Q: The target is a DUF2267 domain-containing protein from the Mycobacterium simiae complex.

Target sequence: MRYEEFISSVAERSGLFEGDAVAVTRATLTTLAERISGGEARDLAAQLPSPLQDALLPTDEEAEAFSFDEFVNRVAERSGRDTEAAEAAVNAVMATIRDAVTEGEFDNLLSQLPTEFQRLGAQ

Starting nanobody, numbered sequentially: QVQLQESGGGLVQPGGSLRLSCAASGSISDNDWMGWYRQAPGKQREPVAISNLLGKTKYAEPVKGRFTISRDNAQNKVYLQMNSLKPEDTAVYYCWLLNFEYDLQSWGQGTQVTVSS

A model of the two together, with the target as the first chain:
């Protein structure tokens, strides 16, 4: 999936303007890099458009074990949005990742995330 | 790199009209977005209207039906026609560009629009 296609998909799924879709995409990827192992972050980044890969640079090899609610709170803070809007944006970004990567890569990603994310694997 | 220069701001009475212009220097692709953001005193910068060369447009709800974005692709310009202006439209209006090739957003210096009560 090309970068402009990725951002347009996030914008369409979330109802955001393209500039805001870039911001929530980067906020979500930065938060993912903290929540998943460094190895999984690198594997995920390898299947994403090049301009987004630096958002997945891990600060630590070990994942932080925080909840879905904390994930959404971090995205809300990083994107300057309330938690309801941030959750909608997270769902839009995760659905776009599902379309951009292999089924096997998406399953690996979900295996490291809170169970609330598992509904994205059924869609 | 793309540089953006706005013009056409000013003072206008409620119900009046203004047309903003933005000239872009440099290379722009068909998938790049250009448009307008605004920032009122003490508030965050917010989107107003955006367009690409493929004819897609988006408008913020407060301006739908009153504002029209258009482009002159030969001159690399974007325009914002602002009709039925209200005091709440008072802000600095910034030309904005999203360049997908370089993953860059560019901003103009801003032009003041003041709608007097």
């Amino acid at each position: 999936m090309r970068y402009e296609e990725f951002i347009s998909s996030v914008a369409e799924r979330s109802g955001l303007f393209e500039g805001d879709a870039v911001a929530v995409t980067r906020a979500t990827l930065t938060t993912l890099a903290e929540r998943i192992s460094g190895g999984e972050a690198r594997d995920l980044a390898a299947q994403l458009p090049s301009p987004l890969q630096d958002a997945l640079l891990p600060t630590d090899e070990e994942a932080e074990a925080f909840s879905f609610d904390e994930f959404v709170n971090r995205v809300a803070e990083r994107s300057g949005r309330d938690t309801e809007a941030a959750e909608a944006a997270v769902n839009a970004v995760m659905a776009t990742i599902r379309d951009a990567v292999t089924e096997g890569e998406f399953d690996n990603l979900l295996s490291q995330l809170p169970t609330e994310f598992q509904r994205l694997g059924a869609q | 790199q793309v540089q953006l220069q706005e013009s056409g701001g000013g003072l206008v009475q409620p119900g009046g009209s203004l047309r903003l212009s933005c000239a872009a220097s440099g290379s722009i692709s068909d998938n790049d977005w250009m448009g307008w953001y605004r920032q009122a005193p003490g508030k965050q910068r917010e989107p107003v209207a955006i367009s690409n060369l493929l004819g897609k447009t988006k408008y913020a709800e407060p301006v739908k039906g009153r504002f029209t974005i258009s482009r002159d692709n030969a001159q690399n310009k974007v325009y914002l026609q602002m009709n039925s202006l209200k005091p709440e439209d008072t802000a600095v209006y910034y030309c904005w560009l999203l360049n997908f090739e370089y993953d860059l957003q560019s901003w103009g210096q801003g032009t003041q629009v003041t709608v007097s009560s």

A: Every structure and binding outcome here is computed rather than measured.

Q: What happens with the nanobody swaps p.Ile28Val in CDR1, p.Lys56Arg in CDR2 and p.Asn99Ser in CDR3, where no original residue steadily touches the target?

A: They give a predicted gain and enter the parent sequence, the best design so far. Arg56 forms a salt bridge with target Glu12, which may help, though no swap is isolated.

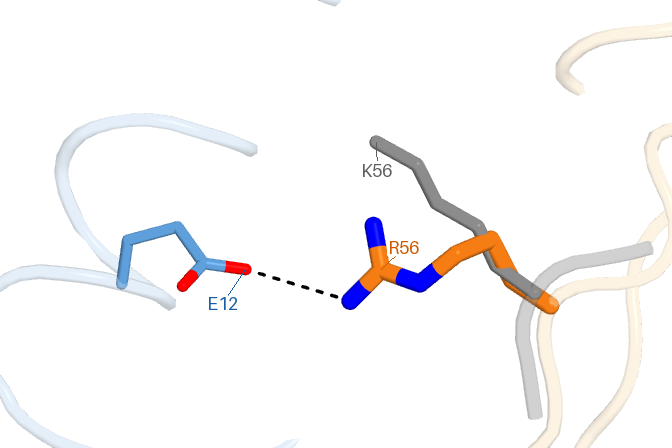
Swap p.Lys56Arg near Glu12, with the old side chain gray, the new one orange and target residues blue. Each close-up shows one of several predicted models, with close polar atoms joined by dashes; a bond that most other predictions lack is treated as absent in the text.

Q: What about p.Arg56Leu, p.Tyr59Phe and p.Phe100Arg? Arg56 pairs with target Glu12, CDR2's Tyr59 grazes target Phe17, and CDR3's Phe100 rests on the target's helical Tyr3, Glu4 and Ile7.

A: The predicted loss is large, with no reliable pose. Replacing a well-packed ring with a charge is a plausible cause.

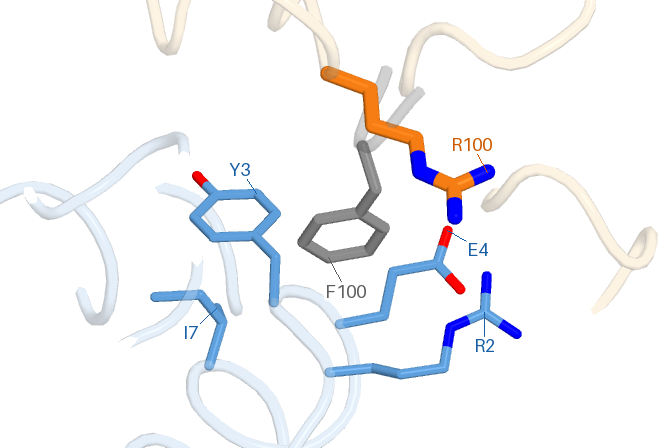
Swap p.Phe100Arg with target Arg2, Tyr3, Glu4 and Ile7.

Q: CDR2's Ile50 lies against Phe17 in a target loop. How does p.Ile50Leu fare?

A: It is predicted to destabilize the complex greatly. Leucine still meets Phe17, so the contacts don't explain it; side-chain shape may matter.

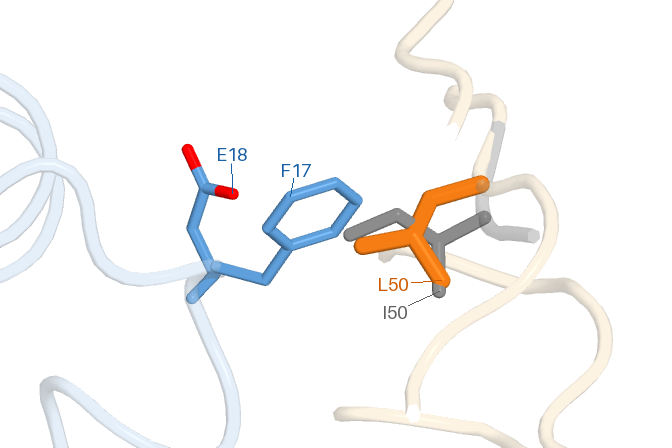
Swap p.Ile50Leu with target Phe17 and Glu18.

Q: And p.Asp103Ala? This CDR3 aspartate touches target Tyr3 and Pro51, hydrogen-bonds to Tyr3 and forms a salt bridge with target Arg26.

A: A predicted gain makes this the parent sequence. Alanine keeps only the packing on Tyr3 and Pro51, while binder Asn31 now leans on target Glu4. Perhaps the polar bonds do not repay the cost of stripping water from aspartate.

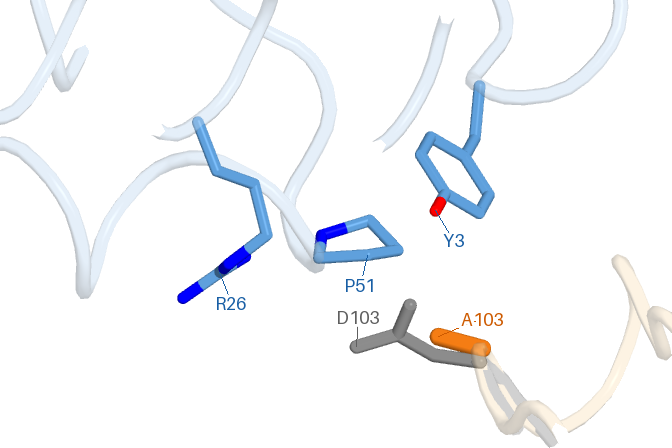
Swap p.Asp103Ala with target Tyr3, Arg26 and Pro51.

Q: The next round combines p.Asn31Thr, p.Thr57Ile and p.Leu104Glu. CDR1's Asn31 touches and hydrogen-bonds to target Glu4; CDR2's Thr57 and CDR3's Leu104 lack steady contacts.

A: Predicted binding is about level, so the parent sequence stays. Thr31 touches Glu4 without the hydrogen bond, and the other two remain off the target.

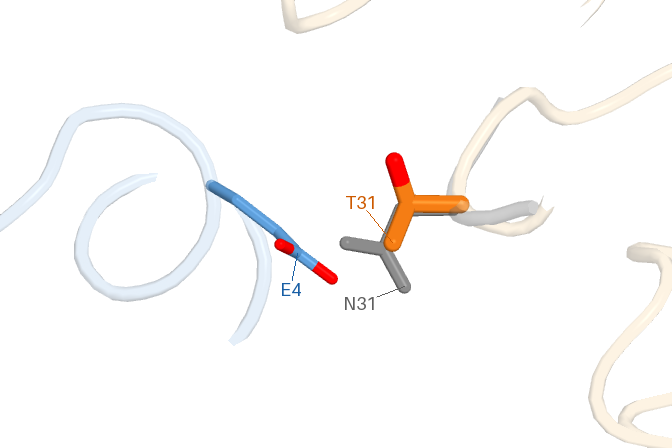
Swap p.Asn31Thr with target Glu4.

Q: What of p.Trp96Leu, p.Leu98Arg and p.Phe100Tyr in CDR3? Trp96 covers target Gly19, Leu98 meets target Glu18 and Val22, and Phe100 sits on target Tyr3, Glu4 and Ile7.

A: They bring a large predicted loss, and no dependable pose emerges. Shrinking the tryptophan or putting a charge beside Val22 could spoil the nonpolar fit.

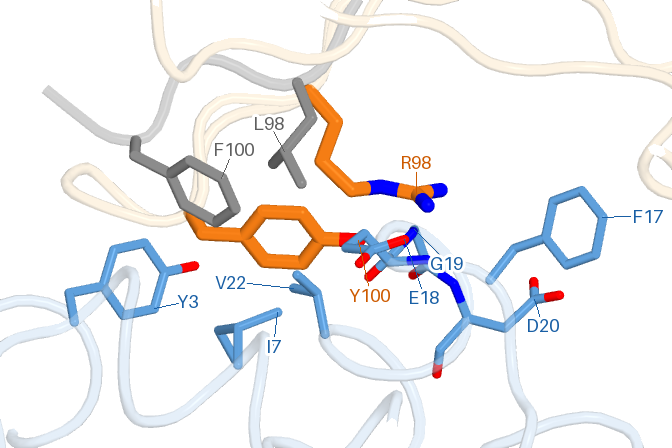
Swaps p.Phe100Tyr and p.Leu98Arg laid onto the earlier pose, with target Tyr3, Ile7, Glu18 and Val22.

Q: How does p.Ile50Leu, at the contact with target Phe17, do now that the parent sequence has Ala103?

A: Again there is a predicted loss, plain rather than large. The Phe17 contact persists, so leucine's different branching may simply fit less well.

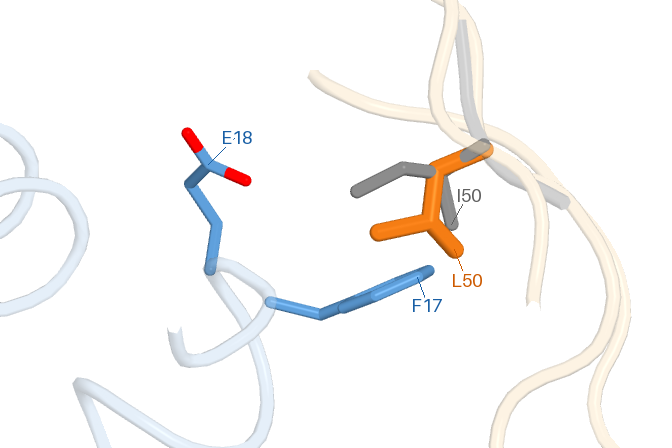
Swap p.Ile50Leu beside target Phe17 and Glu18.

Q: And p.Asn31Thr alone, where asparagine touches and hydrogen-bonds to target Glu4?

A: The prediction hardly moves, and Asn31 stays. Threonine keeps the packing only, suggesting that the hydrogen bond adds little.

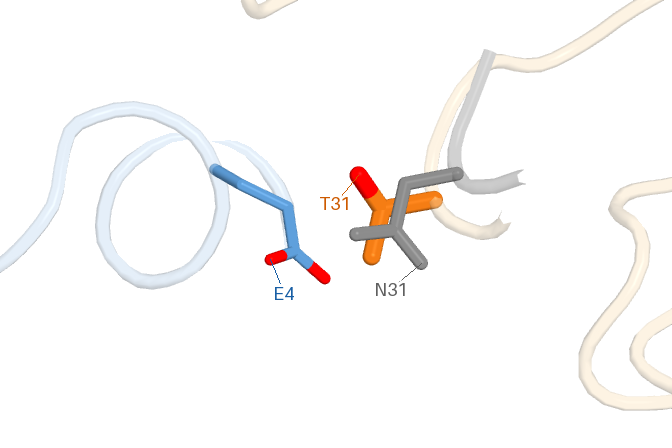
Swap p.Asn31Thr beside target Glu4.

Q: Consider p.Trp33Ser, p.Ile50Leu and p.Phe100Tyr. CDR1's Trp33 rests on target Glu18, Ile50 on target Phe17, and Phe100 on target Tyr3, Glu4 and Ile7.

A: The set is predicted to destabilize the complex. Ser33 only grazes Glu18, Leu50 adds a contact there, and Tyr100 keeps the same partners. Binder Asn52 and Lys58 gain hydrogen bonds to target Glu18 and the Leu16 backbone, and binder Leu53 reaches Glu4, but Asn31 and Leu98 stop packing on Glu4 and Glu18, respectively. Leu50 alone could account for the loss, leaving serine's part uncertain.

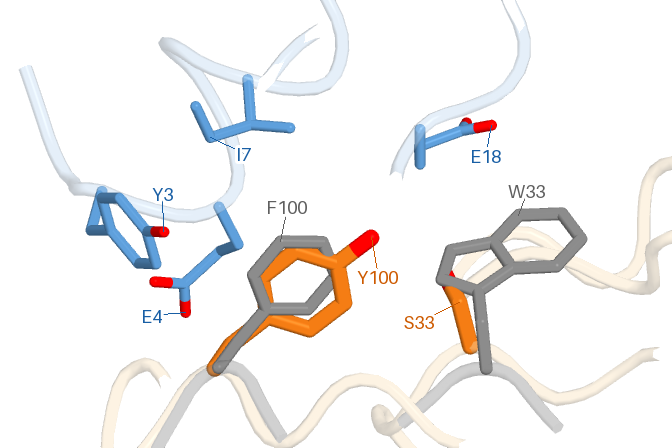
Swaps p.Phe100Tyr and p.Trp33Ser with target Tyr3, Glu4, Ile7 and Glu18.

Q: What about p.Thr57Ile, p.Phe100Tyr and p.Tyr102Leu? Phe100 lies on target Tyr3, Glu4 and Ile7, while Thr57 and CDR3's Tyr102 make no steady contact.

A: These are predicted to stabilize the complex, and all join the parent sequence. Tyr100 keeps those partners, Ile57 and Leu102 stay clear, and binder Ala103 leaves Tyr3. The contacts do not explain the gain or single out a swap.

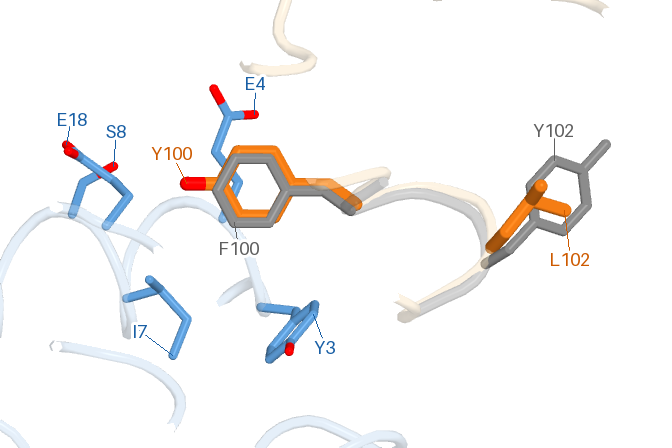
Swaps p.Phe100Tyr and p.Tyr102Leu with target Tyr3, Glu4, Ile7, Ser8 and Glu18.

Q: Take p.Lys58Asn, p.Leu98Val and p.Tyr100Asn. CDR2's Lys58 lies along target Phe17 and forms a salt bridge with Glu18. Leu98 touches target Glu18 and Val22, and Tyr100 covers target Tyr3, Glu4 and Ile7.

A: A large predicted loss follows, without a credible pose. All three side chains shrink, probably sacrificing both packing and the charge pair.

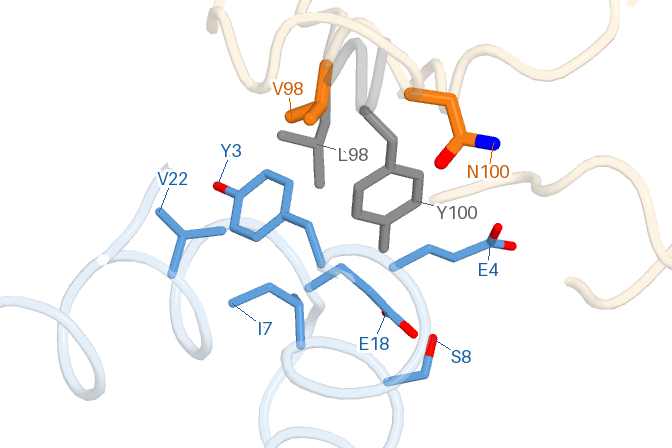
Swaps p.Tyr100Asn and p.Leu98Val laid onto the earlier pose, with target Tyr3, Glu4, Ile7, Glu18 and Val22.

Q: Binder Tyr59 only brushes target Phe17. What does p.Tyr59Ile do?

A: It is predicted to be neutral and is not kept. Isoleucine brushes Phe17 too, suggesting a peripheral position. Binder Arg56 regains its bridge to target Glu12, which has lapsed in the parent sequence, without evident benefit.

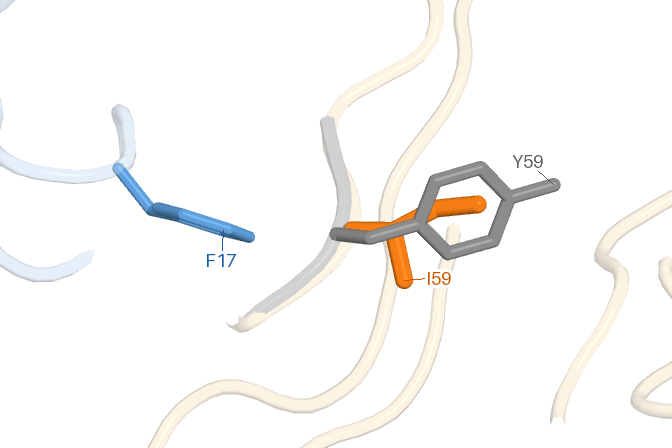
Swap p.Tyr59Ile with target Phe17.

Q: And p.Asn31Asp, p.Ile50Val and p.Tyr100Phe? Asn31 hydrogen-bonds to target Glu4, Ile50 meets target Phe17, and Tyr100 covers target Tyr3, Glu4 and Ile7.

A: Predicted binding is essentially unchanged, so the parent sequence stands. All three keep their packing, though Asp31 puts a like charge near Glu4. Valine branches at the beta carbon like isoleucine, which may be why it seems tolerated where leucine is not.

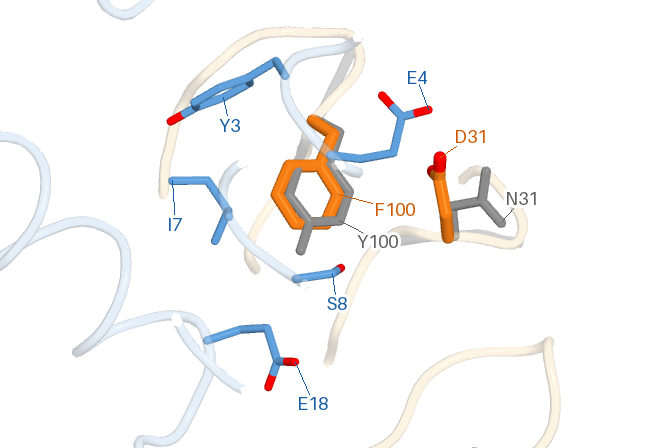
Swaps p.Tyr100Phe and p.Asn31Asp with target Tyr3, Glu4, Ile7, Ser8 and Glu18.

Q: What happens with p.Leu98His, where leucine nestles against the target's helical Glu18 and Val22?

A: The complex is predicted to be strongly destabilized. Histidine abandons both to touch and hydrogen-bond to target Tyr3, which binder Ala103 also touches again. A polar ring apparently cannot replace leucine's nonpolar fit.

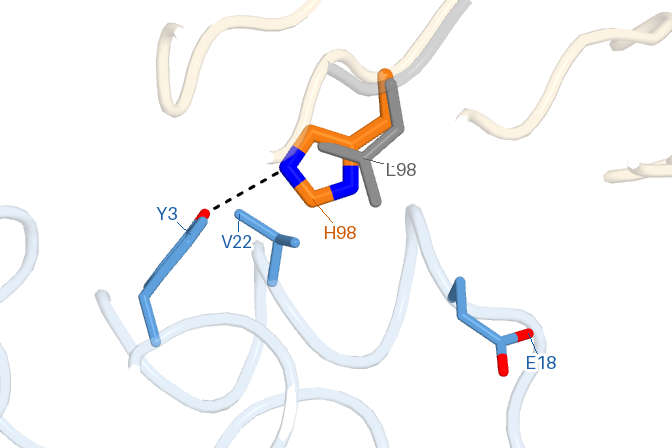
Swap p.Leu98His with target Tyr3, Glu18 and Val22.

Q: CDR1's Asp30 has no steady target contact. How about p.Asp30Glu?

A: It makes no real predicted difference and is dropped. Glutamate keeps the charge and also stays off the target.

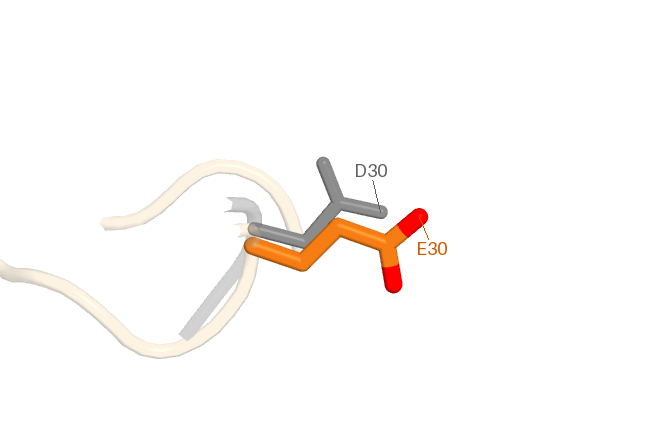
Swap p.Asp30Glu, with no target residue close enough to draw.

Q: What of p.Lys58Tyr, p.Tyr59Met and p.Ala103Val? Lys58 touches target Phe17 and pairs with Glu18, Tyr59 skims Phe17, and Ala103 meets target Pro51.

A: The round ends in a large predicted loss, with no trustworthy pose. Removing the salt bridge or crowding Pro51 could be responsible.

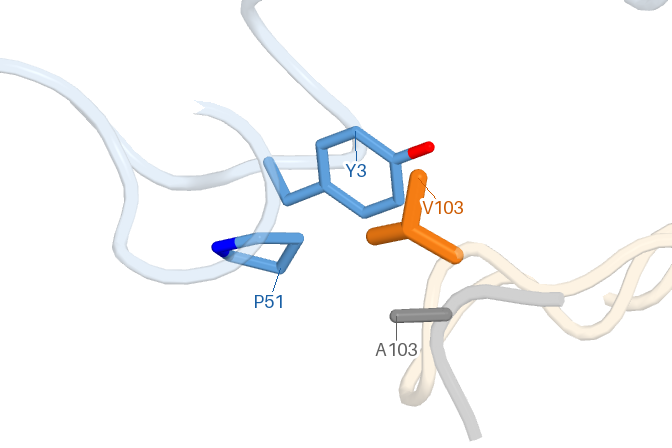
Swap p.Ala103Val laid onto the earlier pose, with target Tyr3 and Pro51.

Q: And p.Ile50Leu, p.Leu98Gly and p.Tyr100Gly? Ile50 rests on target Phe17, Leu98 on target Glu18 and Val22, and Tyr100 on target Tyr3, Glu4 and Ile7.

A: Together they are predicted to destabilize the complex severely, leaving the pose unresolved. The glycines remove two packing side chains and may loosen CDR3, while Leu50 is already unfavorable alone.

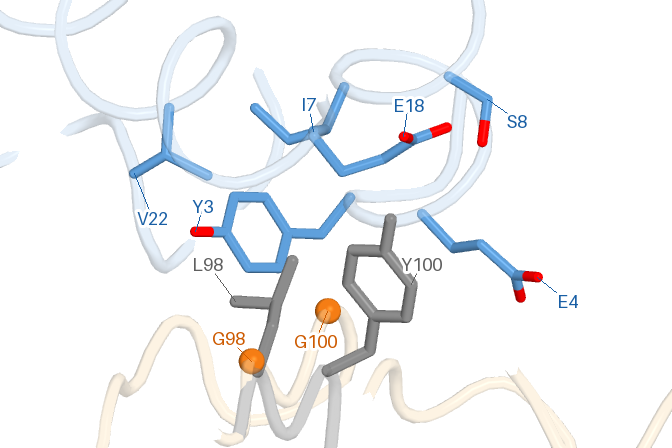
Swaps p.Tyr100Gly and p.Leu98Gly laid onto the earlier pose, with target Tyr3, Glu4, Ile7, Glu18 and Val22.

Q: Which design comes out best?

A: The parent sequence carrying p.Ile28Val, p.Lys56Arg, p.Thr57Ile, p.Asn99Ser, p.Phe100Tyr, p.Tyr102Leu and p.Asp103Ala shows a large predicted gain over the start, with moderate confidence in its interface.

Final sequence: QVQLQESGGGLVQPGGSLRLSCAASGSVSDNDWMGWYRQAPGKQREPVAISNLLGRIKYAEPVKGRFTISRDNAQNKVYLQMNSLKPEDTAVYYCWLLSYELALQSWGQGTQVTVSS

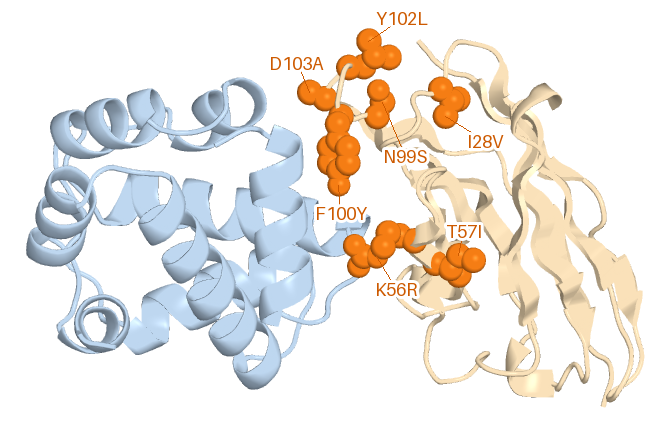
The final complex, with the target pale blue, the binder pale orange and side chains that differ from the start as orange spheres.

Q: What does this target want from a binder?

A: The predictions favor close packing around target residues 17 to 22. That means a beta-branched side chain at binder position 50 against Phe17, leucine at 98 against Glu18 and Val22, and probably Trp33, Trp96 and Lys58's salt bridge, though those three change only alongside other swaps. In the framework, binder Pro47 on Phe17 and Gln44's hydrogen bond to the target's Gly80 backbone go untested.

The predictions also favor an aromatic ring at binder position 100 over target Tyr3, Glu4 and Ile7, and small, uncharged alanine at 103 beside target Pro51. Binder positions 30, 31 and 59 look tolerant. They argue against leucine at 50, histidine at 98, and combinations that shrink or charge 98 and 100, or that trade nonpolar fit for an extra hydrogen bond.